Designing a minibinder against a Solanum pectinesterase inhibitor domain-containing protein

Target sequence, possibly one domain of this Solanum protein: MSLLKSGSANATATLEYLNQGNPKNASAESRASCFEGYRVASINLNHSIGQFKEKNIPEVAREVVVANGFISTCEEYQIEDATILSSYHYINDICQKVLKQIRNKLL

Starting binder, 92 residues: SKKKKKLKELVKQLKIFIKAKKNRLKNLYKSYKEAIKFLKSALPKAKDEKKKKYIKALKKEEKEFKKSKEKVVKKLKEVKKKYKEVKKELKK

Co-folded model of the target and the binder:
């Protein structure tokens, strides 16, 4: 539960960071692609919180994989920005931890 | 002319949108493949009651993928059509 909440909050904060025109050293194309990726990640991680409460674990897994896949959109542009890099690694680590827990214990 | 300059800028913006939509479609396929891979790997380990939930998640991912793909392909077609129209007008 707390992992999903933390990931959702980070994805939402990253989305706002991008919406403000950051990072300024990235192209408009890079920012647009990052924005789309984190928007999808935010929606899926937020929805997964409710699905976890309902014990719909396969849906949680589906949404976490989708979220993790879409933050990779931004990484294709290799933006050299501390905030974007930190957000990617943080959310990726959360997603991997959640999927590992699902695989190991609760299928 | 002012009109030609505006048309050139619109062409540039449409190229950016086309590339963004192509990237969206590429990522949609990648995400779909990874989600299906994970759910299929979990299914044989699930108890009977949980198997139904994994099958439902697989069907939902397939449905969501088709819906999202259709939306992106439609938008890409619309933007490409507009791009061709603007380029044709620019040559006048």
């Amino acid at each position: 539960m707390s992992l999903l909440k933390s990931g959702s909050a980070n994805a939402t904060a990253t989305l706002e960071y991008l919406n403000q025109g950051n990072p300024k050293n990235a192209s408009a194309e890079s920012r647009a692609s990052c924005f789309e990726g984190y928007r999808v990640a935010s929606i899926n991680l937020n929805h997964s919180i409710g699905q976890f409460k309902e014990k719909n674990i396969p849906e949680v897994a589906r949404e976490v994989v989708v979220a993790n896949g879409f933050i990779s959109t931004c990484e294709e542009y290799q933006i050299e920005d501390a905030t974007i890099l930190s957000s990617y690694h943080y959310i990726n680590d959360i997603c991997q931890k959640v999927l590992k827990q699902i695989r190991n214990k609760l299928l | 002319s002012k009109k030609k300059k505006k048309l050139k800028e619109l062409v540039k913006q449409l190229k950016i949108f086309i590339k963004a939509k192509k990237n969206r479609l590429k990522n949609l396929y990648k995400s779909y493949k990874e989600a299906i891979k994970f759910l299929k790997s979990a299914l044989p380990k699930a108890k009977d009651e949980k198997k139904k939930k994994y099958i439902k998640a697989l069907k939902k991912e397939e449905k969501e993928f088709k819906k999202s793909k259709e939306k992106v392909v439609k938008k890409l077609k619309e933007v490409k059509k507009k791009y061709k129209e603007v380029k044709k007008e620019l040559k006048k």

The site is mostly helical. Its nonpolar surface includes target Pro58, Ala61, Val65, Phe70 and Leu99, and its charged residues include Glu29, Glu59, Arg62 and Arg103. The binder meets it with two helices, the first supplying most of the contacts.

All structures and changes in binding described here come from computation, with none measured. Each mutant alters the reference, meaning the best binder so far.

1. Q: What do Lys26Arg, Lys50Gln and Glu61Lys do together? A: They are predicted to impair binding and are dropped. Binder Glu61, in helix 2, forms a salt bridge with target Arg62, which lysine might repel. However, the mutant cannot be placed reliably on the target, and no single mutation can be blamed.

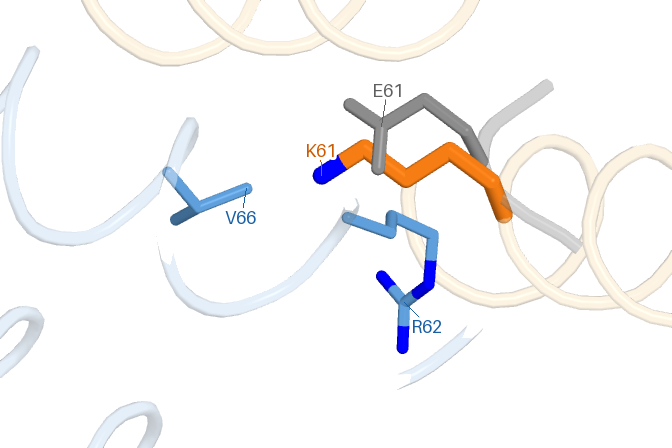
Glu61Lys is shown with the old side chain gray, the new one orange, and target Arg62 and Val66 blue. The close-ups each come from a single predicted structure, whose polar contacts are dashed; the description keeps to bonds found in a majority of the models.

2. Q: How does Glu64Ser, in helix 2, fare? A: Predicted binding is essentially unchanged, so the reference stands. Both side chains merely graze target Arg62.

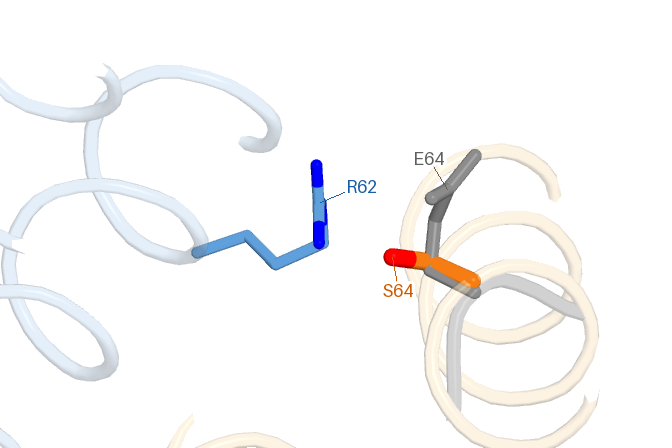
Glu64Ser beside target Arg62.

3. Q: What follows from Tyr54Trp, also in helix 2? A: It is predicted to improve binding and becomes the reference. Tyrosine rests against target Pro58, whereas tryptophan also reaches target Ala61, Ile102 and Leu106. The larger ring probably fills this nonpolar patch more completely.

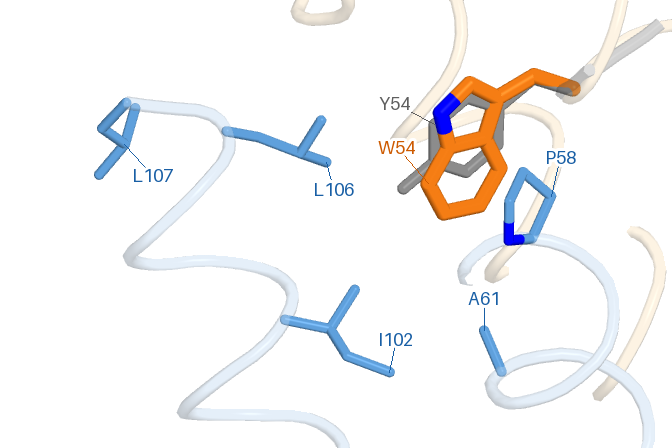
Tyr54Trp with target Pro58, Ala61, Ile102 and Leu106.

4. Q: What does Asn27Thr do in helix 1? A: The complex is predicted to be about as stable, and the mutation is not kept. Either residue lies against target Phe70 and hydrogen-bonds to target Thr73, so threonine seems to do much the same job.

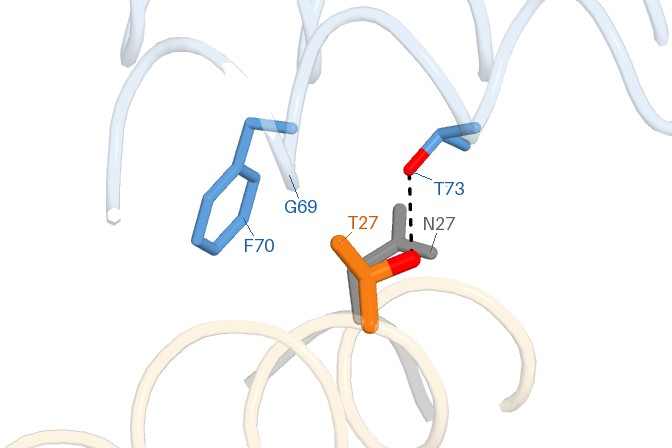
Asn27Thr with target Gly69, Phe70 and Thr73.

5. Q: What is the effect of Glu61Gln? A: It is predicted to stabilize the complex and is carried forward. The salt bridge to target Arg62 becomes a hydrogen bond, with the side chains still in contact. Elsewhere, binder Ser31 gains a hydrogen bond to the backbone of target Gly69, and binder Tyr32 meets target Val66. The neutral amide may let the binder settle more snugly.

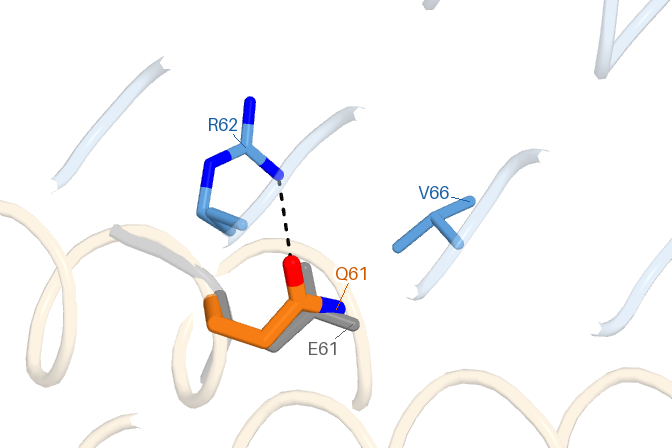
Glu61Gln with target Arg62 and Val66.

6. Q: How do Arg24Gln, Glu34Asp and Lys60Glu fare together? A: This mutant is predicted to impair binding severely and is discarded. Binder Lys60 pairs with target Glu59, despite sitting near positive target Arg62, while glutamate hardly reaches either. Binder Gln24 and Asp34 make only glancing contacts. The lost salt bridge is a plausible cause, though it is not tested alone.

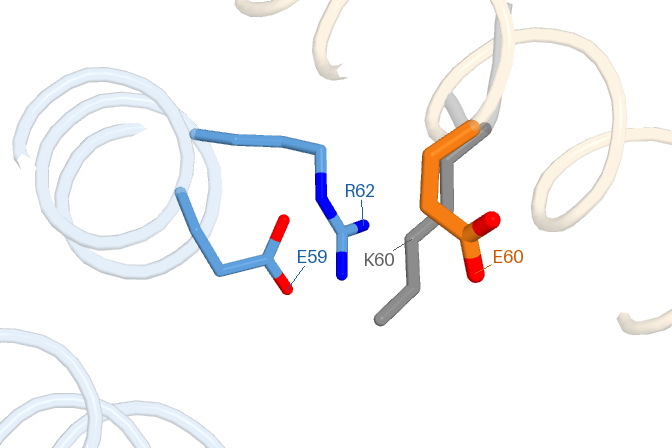
Lys60Glu with target Glu59 and Arg62.

7. Q: What happens with Ala46Asp, in the loop after helix 1? A: It is predicted to destabilize the complex, so alanine stays. Neither residue holds a lasting contact with the target, leaving no direct explanation. The effect may be indirect, since binder Ser31 loses its hold on target Gly69.

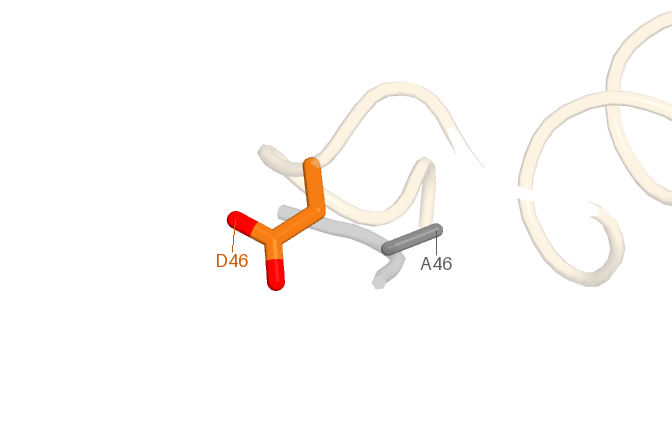
Ala46Asp, with the old binder overlaid on the new pose and no target residue near enough to draw.

8. Q: What does Lys19Val do in helix 1? A: It is predicted to improve binding and joins the reference. Valine gives up the salt bridge to target Glu29 but still leans on that residue. Binder Ile16 and Ala20 now meet target Ala28 and Ala32, respectively, and binder Lys21 pairs with target Glu36. A shorter side chain may let this stretch of helix approach more closely.

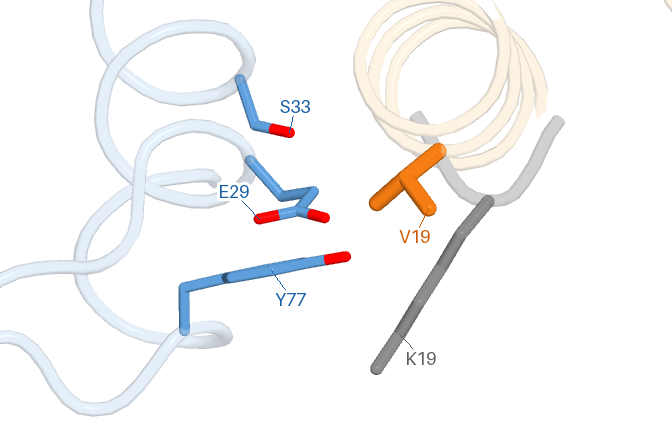
Lys19Val with target Glu29, Ser33 and Tyr77.

9. Q: What comes of combining Lys22Gln, Asn23Ser and Asn27Thr? A: Little change in binding is predicted, and none is kept. Binder position 22 has no stable partner either way. Serine retains contact with target Tyr77 but lacks asparagine's hydrogen bonds to it and to target Ser33, while threonine preserves the bond to target Thr73.

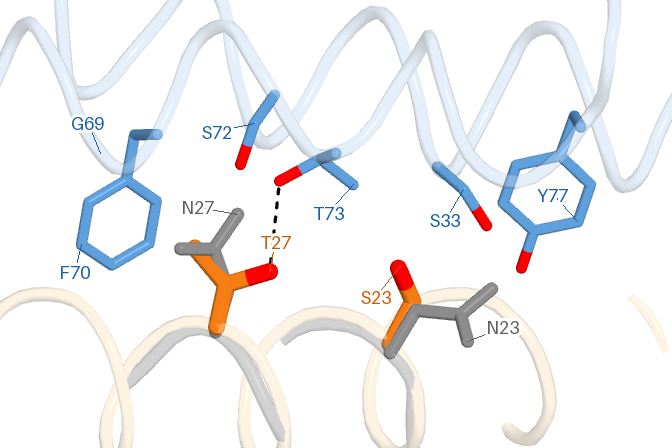
Asn27Thr and Asn23Ser with target Ser33, Phe70, Thr73 and Tyr77.

10. Q: How does Leu39Trp, in helix 1, fare? A: It is predicted to destabilize the complex greatly, so leucine stays. Tryptophan keeps leucine's contact with target Arg62 and adds target Pro58. Farther along, however, binder Ala20 leaves target Ala32, and salt bridges to target Glu36 and Glu76 break. The bulky ring may lever the helix out of position.

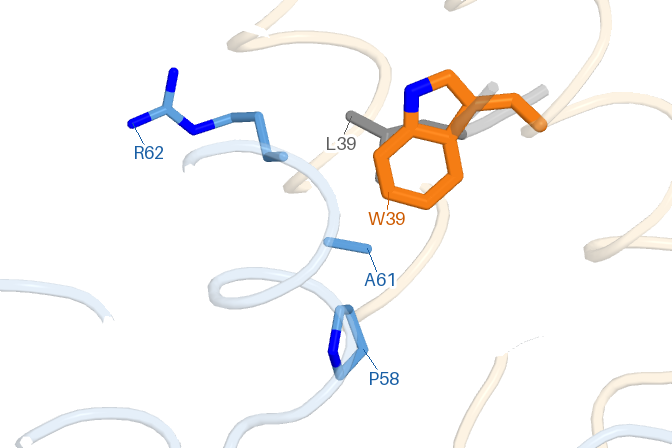
Leu39Trp with target Pro58 and Arg62.

11. Q: What if Asn27Thr is paired with Ala42Asn? A: Predicted binding holds roughly level, and the reference stands. Threonine again engages target Phe70 and Thr73. Binder position 42, late in helix 1, trades a faint contact with target Leu106 for one with target Arg103.

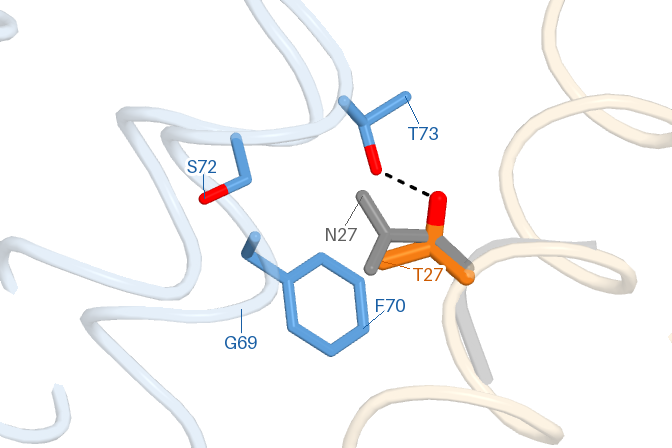
Asn27Thr with target Gly69, Phe70, Ser72 and Thr73.

12. Q: What if Tyr32Met is paired with Ala42Asn? A: The pair is predicted to impair binding and is dropped. Binder Tyr32 lies against target Val66 and Phe70, while methionine only brushes Val66. Binder Asn42 stays peripheral, and binder Trp54 loses part of its patch. Since the previous mutant tolerates Ala42Asn, the missing aromatic ring is the likelier cause.

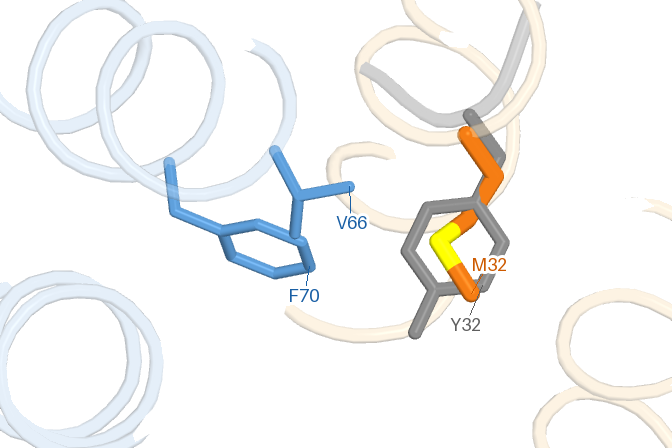
Tyr32Met with target Val66 and Phe70.

13. Q: What do Arg24Tyr and Lys45Asp do in helix 1? A: Together they are predicted to stabilize the complex, and both are kept. Tyrosine settles against target Phe70, which arginine only skims. Aspartate forms a salt bridge with target Arg103 and makes fuller contact with target Leu106 than lysine does, while binder Ser41 gains hydrogen bonding to that arginine. Either aromatic contact or charge pairing could account for the gain.

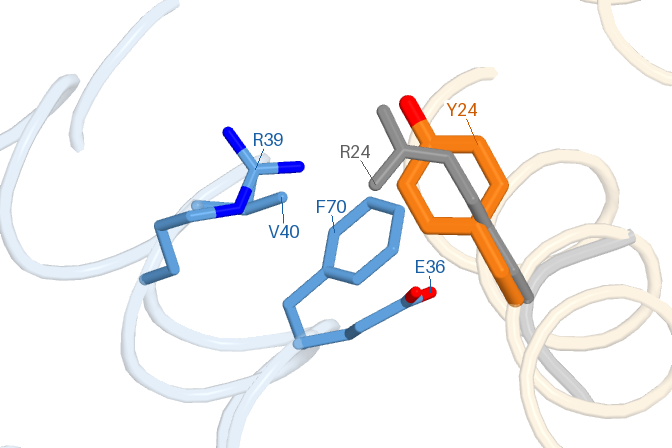
Arg24Tyr with target Glu36, Arg39, Val40 and Phe70.

14. Q: What results from Asn27Thr, Ser31Ala and Glu34Ala? A: This mutant is predicted to improve binding and becomes the reference. Threonine rests on target Phe70 and Thr73, with the hydrogen bond shifting from target Thr73 to Tyr77. Binder Ala31 stays against target Gly69 and Phe70 without serine's bonds to their backbone, and binder position 34 still just grazes target Val65. Alanine's preference for helices may help, but the contributions cannot be separated.

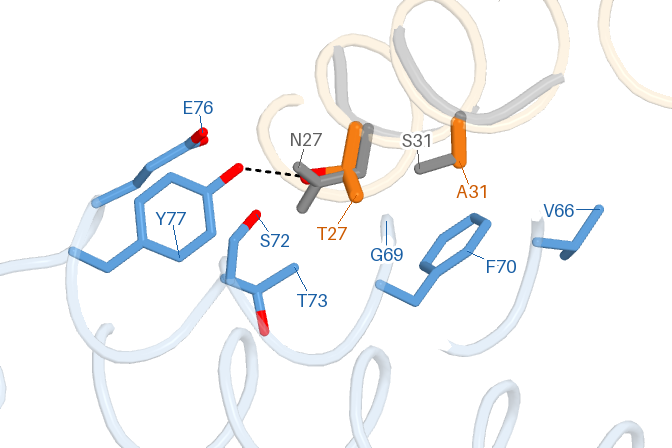
Asn27Thr and Ser31Ala with target Gly69, Phe70, Thr73 and Tyr77.

15. Q: What is the effect of Ile16Val, in helix 1? A: It is predicted to leave binding much as it is, and isoleucine stays. Both branched side chains cover target Ala28 and Glu29.

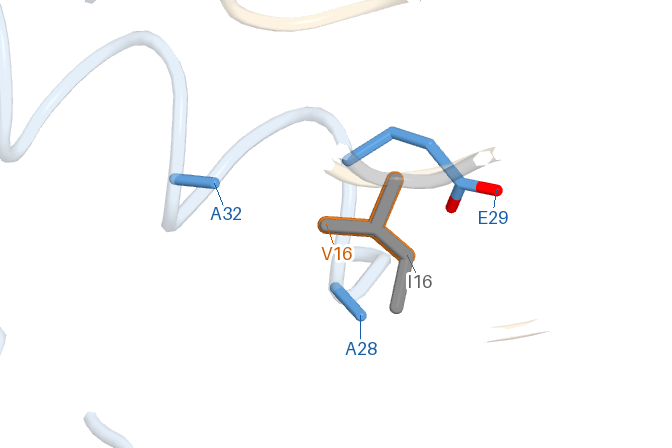
Ile16Val with target Ala28, Glu29 and Ala32.

16. Q: How does Ala42Asn fare alone? A: No clear change in stability is predicted, so it is not kept. Like alanine, asparagine scarcely meets the target. Target Arg103 loses a hydrogen bond from binder Ser41 and the salt bridge from binder Asp45, perhaps offset by gains such as binder Glu64 pairing with target Arg62.

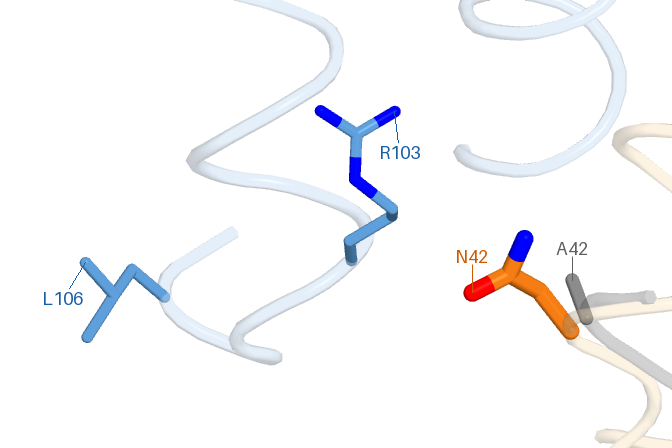
Ala42Asn with target Arg103 and Leu106.

17. Q: What happens with Gln61Arg? A: It is predicted to impair binding sharply, and glutamine stays. Arginine still touches target Arg62 but loses the hydrogen bond. Binder Leu39 also parts from that residue, and binder Lys60 loses its salt bridge to target Glu59. Repulsion between the arginines is a likely reason, consistent with the earlier mutant carrying Glu61Lys.

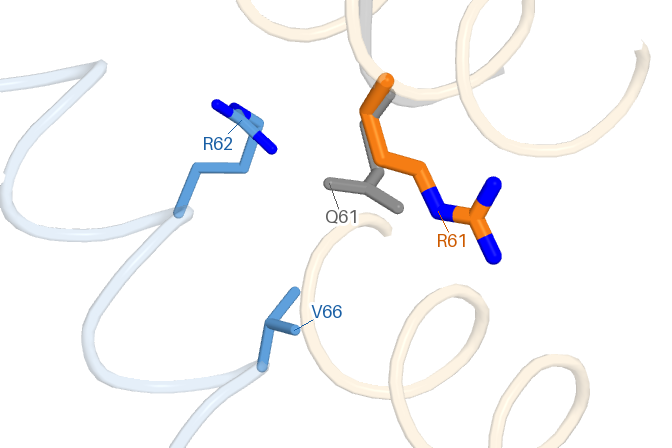
Gln61Arg with target Arg62 and Val66.

18. Q: What do Ala20Leu, Asn23Tyr and Ala34Leu do together? A: They are predicted to destabilize the complex and are discarded. Binder Leu20 reaches target Ser33 as well as Ala32, binder Tyr23 touches target Tyr77 but loses asparagine's hydrogen bonds, and binder Leu34 remains marginal. Binder Ile16 and Val19 lose contact with target Ala28 and Glu29, respectively, suggesting that added bulk pushes this end away.

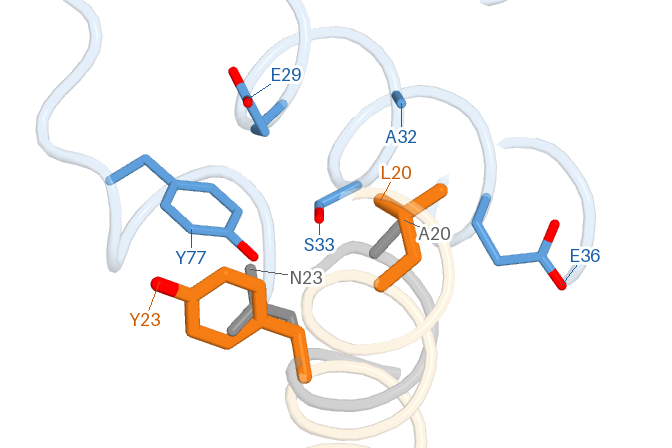
Asn23Tyr and Ala20Leu with target Ala32, Ser33 and Tyr77.

The best design overall is mutant 14: SKKKKKLKELVKQLKIFIVAKKNYLKTLYKAYKAAIKFLKSALPDAKDEKKKKWIKALKKQEKEFKKSKEKVVKKLKEVKKKYKEVKKELKK

It carries Lys19Val, Arg24Tyr, Asn27Thr, Ser31Ala, Glu34Ala, Lys45Asp, Tyr54Trp and Glu61Gln. It is predicted to bind far better than the starting binder, and its interface is modelled with confidence.

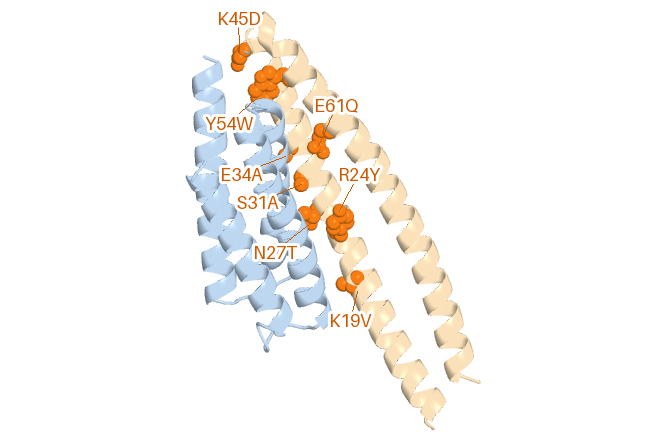
The whole final complex, with the target pale blue, the binder pale orange, and side chains that differ from the start as orange spheres.

Against this target, the predictions favor aromatic side chains on the nonpolar patches: binder Trp54 against target Pro58, Ala61, Ile102 and Leu106, and binder Tyr24 and Tyr32 around target Phe70. Binder Phe38, never varied, covers target Ala61, Val65 and Leu99. Compact residues appear to suit binder positions 19, 20, 27 and 31.

Among polar contacts, the predictions favor neutral binder Gln61 beside target Arg62, acidic binder Asp45 beside target Arg103, and basic binder Lys60 beside target Glu59. The preferences at binder positions 20, 24, 27, 31, 32, 45 and 60 rest on combined mutations and are less certain. In the binder, the predictions argue against positive charge at 61, tryptophan at 39, aspartate at 46 and, more tentatively, extra bulk around 20 and 23.